Interviewer: How does a nanobody grip a surface where greasy side chains lie among charges and exposed backbone, all of which must give up water to meet it? That is the problem posed by this site on the structural PPIase-like protein L605 of Acanthamoeba polyphaga mimivirus.

The target sequence is: MNYSLEDLPNSGKNPRVYMDIVLNNEIIGRLQIKLFRDAFPAGVENFVQLTNGKTYRVNSNGTGKYKYNRHINRTYEGCKFHNVLHNNYIVSGDIYNSNGSSAGTVYCDEPIPPVFGDYFYPHESKGLLSLVPYTDESGNRYYDSTFMITLDDIRPSNVLDELDRDQVVIGQVYGGLDVLDKINSMIKPYAGRKYPTFSIGKCGAYLDSSQAQRKRPVNVNGTKRFLNKPTRVN

The starting nanobody is: QVQLVESGGGLVQPGGSLRLSCAASGFPVYRSFMTWVRQAPGKGPEWIAVIALFGIIDRTDSTKGRFTISRDNAKNTLYLQMTSLKPEDTALYYCAKEEGGGSDIDYRGPGTQVTVSS

The predicted pose of the binder on its target:
């Protein structure tokens, strides 16, 4: 079952992002992803910021706001999907090495502790986006930029239970499920596990759509007023 | 720095068994897709098995289920249990960390030689 915007609690905002999927230097399609801030606020914020690729630096005395130049090491743009598994999932999020050996966060690369929000979203359908945990030497579980997207509705009994236990669903693909099908068809096992390499092209966050429907009065006595119309999306 | 070091190879008679090990450093094996590959003299590399996140395994049909991949997350080590060995299994065996669709295996170990002969 896919989660819909209408089925989720109103947390005020569910950020939406896009990611172009690139193969052989060509865009093969765009994923549109809705994020669930109420599942994992700090994890969602990290994901949105890395998708936007813009950060701010506070100077050493804590005053003022400085614009960080977007750094390729703190953006999902250009990251490879370094692991793919037919009919299961794809994995990306190594913003430094694109190979799964590293990860980062907008919190000065400090790992994100498992301080979850009020809602739990099970891994039950295709197109769910979750953060992949790691465990430190003391057994503590943390999260970072590494994420996974499910490719299939198939529910192998013991795999889904482990996913729900170990990974945190923070979003779903609401547009571009056909792009996921295209990827899945191109990563079918063939002799030697040789697949094309996919990467993230342009990516960014949409404006909050909750502001798009503001009503405006109309004055028909000779003066035009603001009308009910959608807010332009930047 | 990603490093992979294989061990456990050697000379074994047909029908015998070996367990190969691959010690990994610079990354956690449980967050990566790890593979075993072999290369016999004069032949190209042949993929043997992969272990993915959450222990999902896939194996080549050519070994007829005689080889089993596994890992020990605490030791950050990958294993290949080989049984019912045949002369045609003679090859250099190495582990690899998959990057970008499997065909971009940029991190591999130097390998360990397995020789199956009387």
């Amino acid at each position: 079952m896919n989660y819909s915007l209408e089925d989720l609690p109103n947390s005020g905002k569910n950020p939406r992002v896009y990611m172009d999927i690139v193969l052989n230097n060509e865009i093969i399609g765009r994923l549109q992803i809705k994020l669930f801030r109420d599942a994992f606020p700090a994890g969602v914020e990290n994901f949105v910021q890395l998708t936007n690729g813009k950060t701010y630096r506070v100077n050493s005395n804590g005053t003022g706001k400085y614009k960080y130049n977007r750094h390729i090491n703190r953006t999902y743009e250009g990251c490879k999907f370094h692991n793919v598994l037919h009919n299961n999932y794809i994995v990306s999020g190594d913003i430094y090495n694109s190979n799964g050996s590293s990860a980062g966060t907008v919190y000065c690369d400090e790992p994100i502790p498992p301080v979850f929000g009020d809602y739990f979203y099970p891994h039950e359908s295709k197109g769910l986006l979750s953060l992949v945990p790691y465990t430190d030497e003391s057994g503590n579980r943390y999260y970072d930029s590494t994420f996974m997207i499910t490719l299939d509705d198939i529910r192998p009994s013991n795999v889904l239970d482990e996913l729900d236990r170990d990974q945190v669903v923070i979003g779903q693909v609401y547009g571009g499920l056909d792009v996921l099908d295209k990827i899945n068809s191109m990563i079918k096992p063939y002799a030697g596990r040789k697949y094309p390499t996919f990467s993230i092209g342009k990516c960014g966050a949409y404006l909050d759509s909750s502001q798009a429907q503001r009503k405006r009065p109309v004055n028909v006595n000779g003066t035009k007023r603001f009308l009910n119309k959608p807010t332009r999306v930047n | 720095q990603v490093q992979l070091v294989e061990s456990g190879g050697g000379l074994v008679q047909p029908g015998g068994s070996l367990r190969l090990s691959c010690a990994a450093s610079g990354f956690p094996v449980y967050r990566s897709f790890m593979t075993w590959v072999r290369q016999a003299p004069g032949k190209g590399p042949e993929w043997i098995a992969v272990i993915a996140l959450f222990g999902i395994i896939d194996r080549t049909d050519s070994t007829k289920g005689r080889f089993t991949i596994s890992r020990d997350n605490a030791k950050n080590t990958l294993y290949l249990q080989m049984t019912s060995l045949k002369p045609e299994d003679t090859a250099l065996y190495y582990c690899a960390k998959e990057e970008g669709g499997g065909s971009d295996i940029d991190y591999r170990g130097p390998g360990t030689q397995v020789t199956v002969s009387s």

Designer: Every structure and binding outcome here is predicted, not measured. Numbering runs sequentially along each chain, without an antibody scheme. Each mutant is compared with the parent, the best design so far.

Interviewer: What happens with the binder swaps Y30→R and G101→L?

Designer: The modelled interface deteriorates sharply. In the parent, Y30 in CDR1 rests against target Y134 and hydrogen-bonds to the T135 backbone, while G101 in CDR3 pairs backbones with target Y195. The mutant has no reliable placement, so neither swap can be singled out.

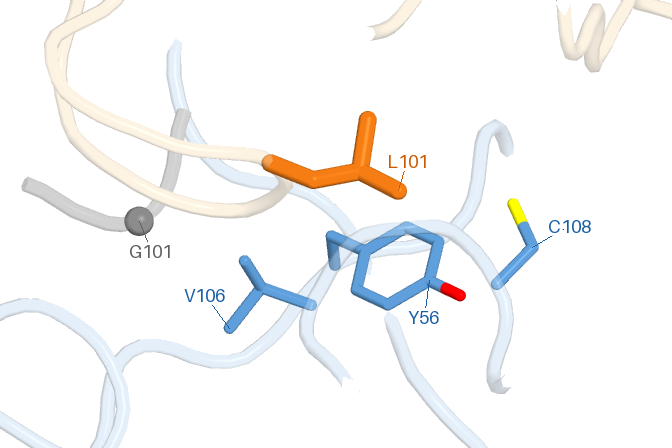
G101→L is shown with target Y56, V106 and C108, the old binder laid onto the new pose, with the old residue gray, the new orange and the target blue. These views use one predicted model apiece and draw its polar contacts as dashes; a bond that most other predictions lack is treated as absent in the text.

Interviewer: And G102→S with S103→P, in CDR3?

Designer: The interface probably deteriorates, so the parent stays. Binder S103 lies against target K194, whereas proline only grazes G192 and R193. The new S102 makes little contact, and binder G101 trades its backbone pairing with target Y195 for a different hydrogen bond.

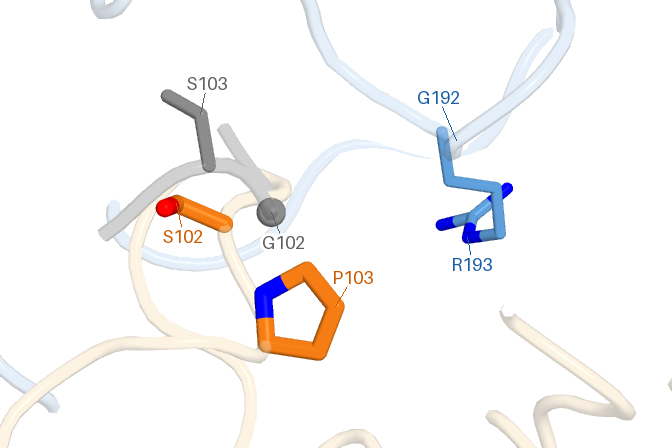
S103→P and G102→S appear with target G192 and R193, the old binder overlaid on the new pose.

Interviewer: How about I57→L, E99→R and G101→L?

Designer: Together they make the modelled interface deteriorate. Arginine gives up glutamate's hydrogen bond to target N99 and reaches H82 and T197, while binder L101 meets target P189 and Y195. Binder L57 adds little. The pose shifts, and binder F33 leaves target V84 and Y89, so the new contacts may cost more than they return.

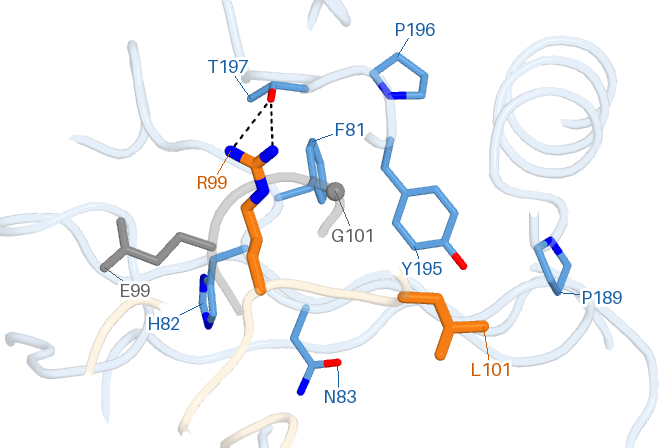
E99→R and G101→L are drawn with target H82, P189, Y195 and T197.

Interviewer: What do G55→V, I56→V and G102→S do?

Designer: The modelled interface improves, and this mutant becomes the parent. In CDR2, V55 settles against target L85 and N88, where glycine had no lasting contact. Position 56 lets go of target L85 and V159, binder S102 only brushes the surface, and the pose shifts. Valine at 55 plausibly covers the greasy leucine well, though no variant isolates it.

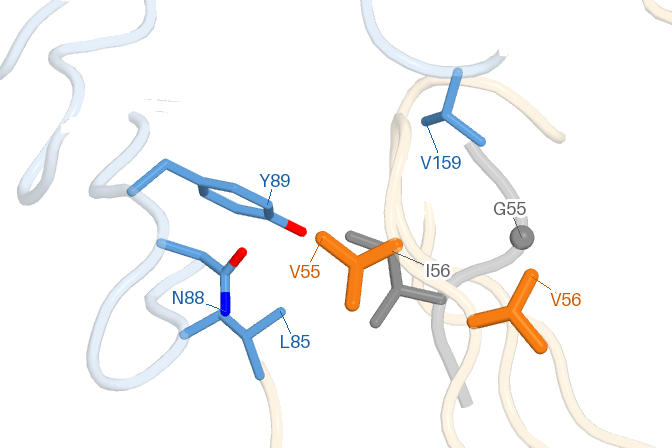
I56→V and G55→V are shown with target L85, N88, Y89 and V159.

Interviewer: Then V55→R with S103→W?

Designer: The interface is essentially unchanged, and the parent is kept. Arginine retains valine's contacts with target L85 and N88 and adds a hydrogen bond to N88. Its hydrocarbon stem may stand in for valine. At binder position 103, neither serine nor tryptophan finds a steady partner.

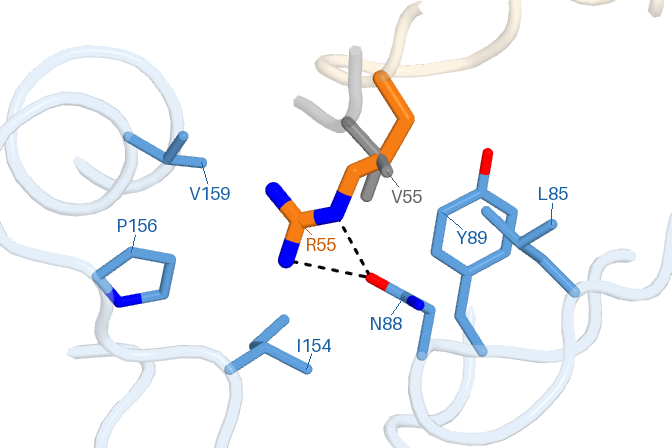
V55→R appears with target L85, N88 and Y89.

Interviewer: What about R31→F and S102→R?

Designer: The modelled interface deteriorates severely, leaving no trustworthy pose. The parent's R31, in CDR1, forms a salt bridge with target D144 and hydrogen-bonds to T146 and the backbones of V132 and P133. A phenyl ring can do none of that. This seems the likelier cause, although arginine at the lightly engaged position 102 may contribute.

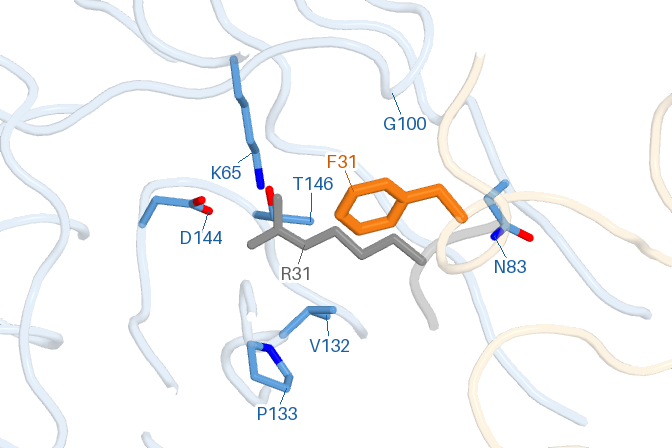
R31→F is drawn with target V132, P133, D144 and T146.

Interviewer: How does Y30→G fare alongside S103→P?

Designer: Here the modelled interface improves, and both swaps carry forward. Glycine surrenders tyrosine's contacts with target V132, P133 and Q167, while position 103 stays unengaged. Elsewhere, binder F33 regains target V84, and the binder's L53 backbone again bonds to target Y89. Removing the ring may let neighbouring residues seat better, but proline could also help by stiffening CDR3.

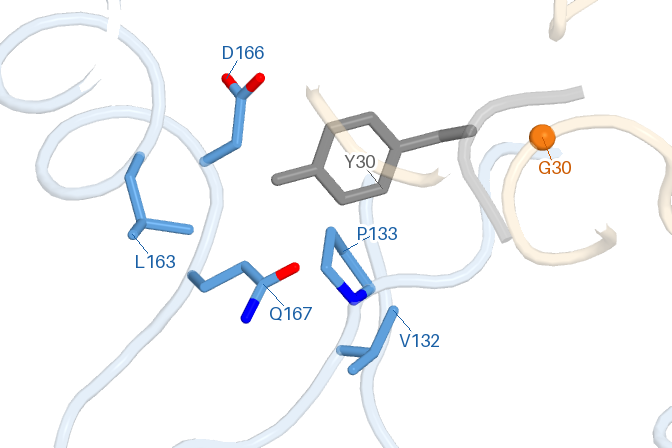
Y30→G is shown with target V132, P133 and Q167.

Interviewer: And G101→L with D104→E?

Designer: The interface probably deteriorates, and neither is kept. Leucine lies against target H82 and V84 and pairs backbones with Y195, all of which glycine only skimmed. However, binder D104's salt bridge to target K194 disappears. Glutamate has the same charge but a longer reach, so it need not preserve a pairing.

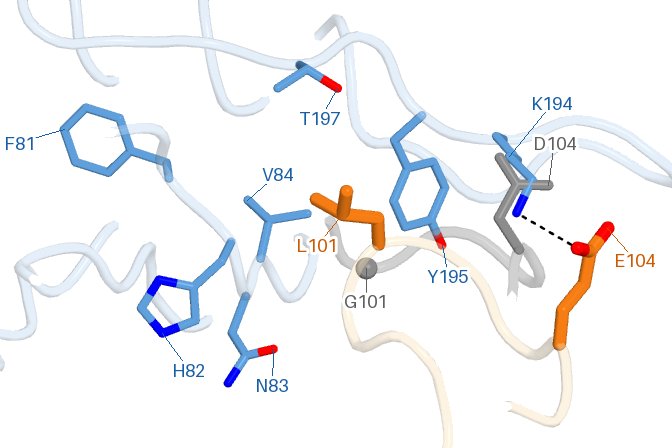
G101→L and D104→E appear with target H82, V84, K194 and Y195.

Interviewer: What comes of S32→L in CDR1 and E98→T in CDR3?

Designer: That mutant's modelled interface deteriorates. Both original residues make only glancing contact, whereas leucine meets target G100 and threonine's backbone bonds to target N83. Meanwhile binder V55 loses target L85, and binder Y107 loses its hydrogen bond to target N99. Those distant losses may outweigh the local gains.

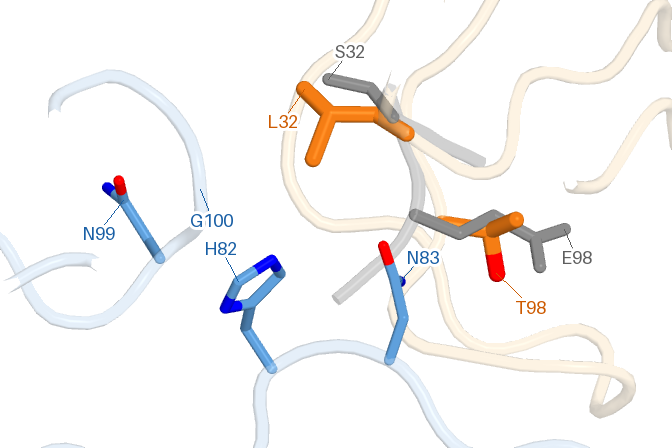
S32→L and E98→T are drawn with target N83, N99 and G100.

Interviewer: Suppose E99→S is paired with D104→E?

Designer: The modelled interface deteriorates. Serine loses glutamate's light contacts around target H82 and N99, and position 104 again drops its salt bridge to target K194. Neither new residue holds the target steadily, which suggests a less well supported CDR3.

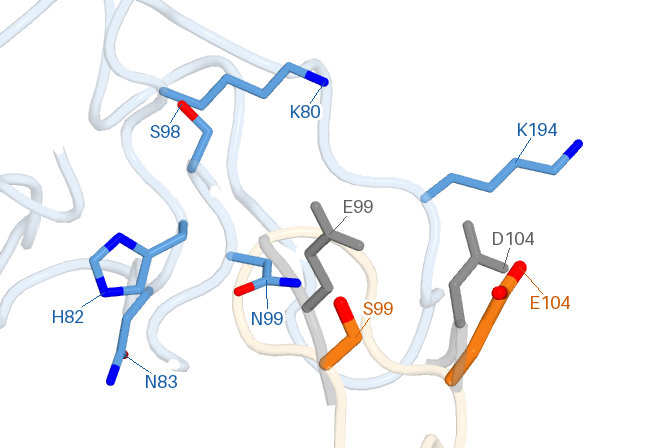
E99→S and D104→E are shown with target H82, N99 and K194.

Interviewer: What about P28→I and R31→T, both in CDR1?

Designer: The deterioration is large, with no dependable pose. In the parent, P28 rests on target Y134, and R31 bonds to target D144 and T146. Threonine is polar, but short and uncharged. That fits a need for arginine's reach and charge, though losing proline's rigidity could matter too.

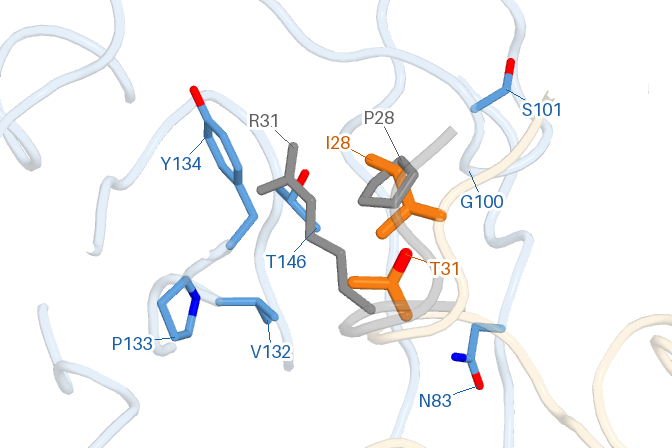
R31→T and P28→I appear with target V132, Y134 and T146.

Interviewer: And I57→L with S102→F?

Designer: With these, the modelled interface deteriorates. Leucine touches target L85 just as isoleucine does, and phenylalanine, like serine, only skims target Y195. Other contacts are both gained and lost, and they offer no clear explanation.

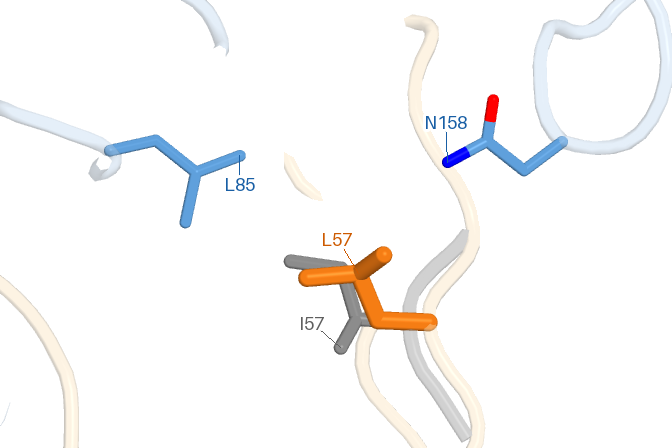
I57→L is drawn with target L85 and N158, the old binder overlaid on the new pose.

Interviewer: How do A52→W, L53→M and D106→H turn out?

Designer: The modelled interface deteriorates greatly, and the binder cannot be placed with confidence. In the parent's CDR2, A52 sits close to target L85 and Y89, and binder L53 nestles against target Y89 and V132. Binder D106 has no steady partner. Tryptophan may simply be too large, but the three swaps cannot be separated.

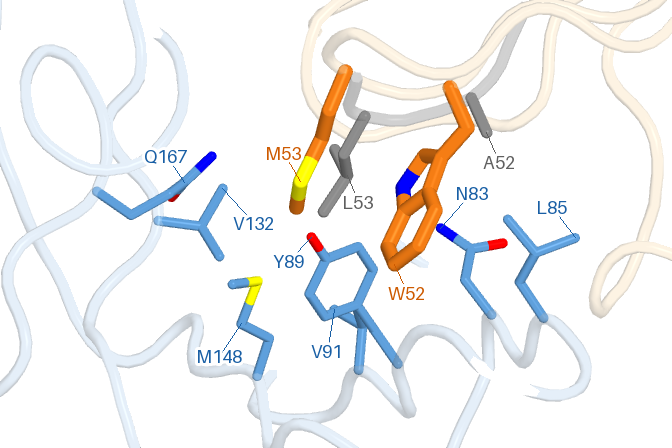
L53→M and A52→W are shown with target L85, Y89 and V132.

Interviewer: What does E99→S do together with S102→N?

Designer: The interface deteriorates in the model. Asparagine engages target K194 and Y195 more closely than serine does, bonding to the Y195 backbone. But binder S99 keeps only a faint touch on target H82, and binder Y107 loses target N99. Every mutant replacing E99 has fared worse, hinting that it matters, although it never changes alone.

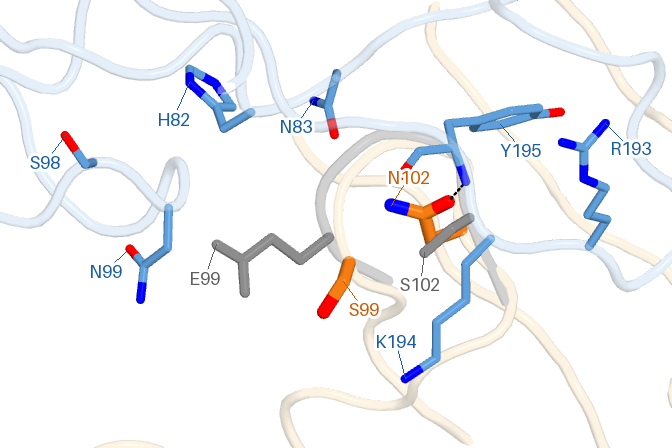
S102→N and E99→S appear with target H82, N99, K194 and Y195.

Interviewer: And G101→N with S102→N?

Designer: The modelled interface holds about level, so the parent stays. Glancing contacts give way to hydrogen bonds with target F81, K194, P196 and T197, while binder F33 loses target L85. Polar groups must shed water to form such bonds, which may explain the lack of net gain.

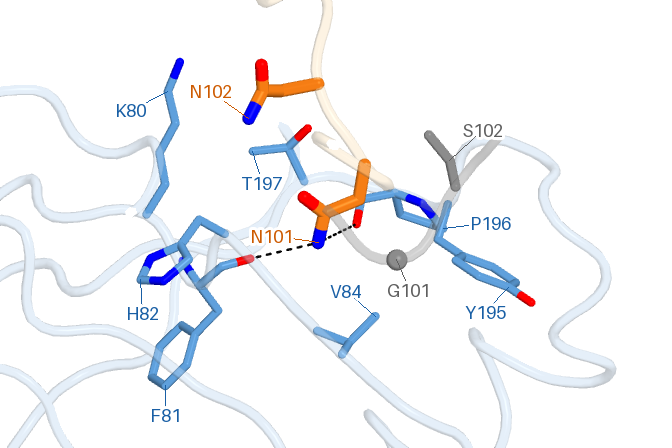
G101→N and S102→N are drawn with target F81, P196 and T197, the old binder overlaid on the new pose.

Interviewer: What about D104→E with D106→E, in CDR3?

Designer: The modelled interface improves slightly, and both are kept. Binder E104 only grazes target K194, losing the salt bridge, and position 106 remains unengaged. Elsewhere, binder F54 gains target I154, and the binder's A52 backbone bonds to target Y89. Any benefit seems indirect, and the lost bridge alone is unlikely to explain the earlier setbacks with D104→E.

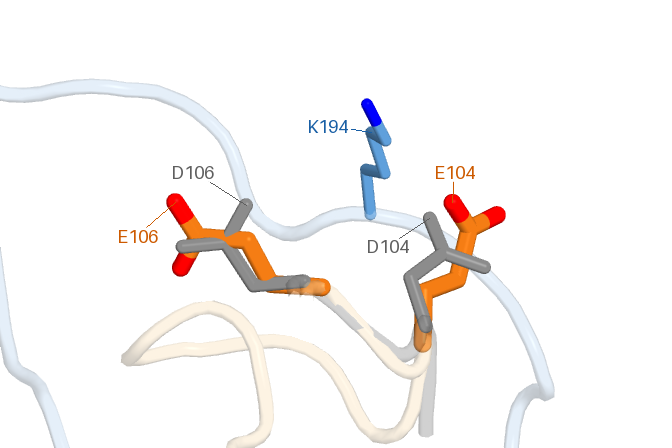
D104→E and D106→E are shown with target K194, the old binder overlaid on the new pose.

Interviewer: Which design ranks highest overall?

Designer: That one, carrying Y30→G, G55→V, I56→V, G102→S, S103→P, D104→E and D106→E. Its interface is confidently predicted and greatly improved over the start.

Its sequence is: QVQLVESGGGLVQPGGSLRLSCAASGFPVGRSFMTWVRQAPGKGPEWIAVIALFVVIDRTDSTKGRFTISRDNAKNTLYLQMTSLKPEDTALYYCAKEEGGSPEIEYRGPGTQVTVSS

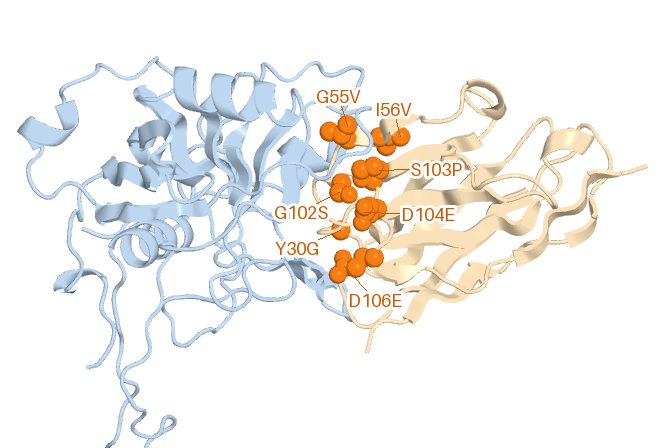
The whole final complex has the target in pale blue and the binder in pale orange, with side chains that differ from the start as orange spheres.

Interviewer: So what does this target want from a binder?

Designer: The predictions favor a polar anchor beside a hydrophobic patch. The anchor is binder R31, whose long, positive side chain reaches target D144, T146 and the backbones of V132 and P133. In the framework, binder R71 adds a salt bridge to target E162.

Aromatic and aliphatic side chains cover the patch. Binder F33 lies on target N83, L85 and Y89, while binder F54 sits among target Y89, M148, I154, V159 and L163 and pairs backbones with L160. Neither is varied, so their importance is inferred from contacts. Around them, binder L53 meets target Y89 and V132, binder V55 and I57 cover target L85, and binder V56 meets target L160.

On the binder, the predictions also favor small residues at 30 and 52, and keeping E99 and I57. They disfavor replacing R31 or putting leucine at 101, though all these lessons come from combined swaps. Extra CDR3 contacts do not by themselves bring better predicted binding, so each is best judged by what happens across the rest of the interface.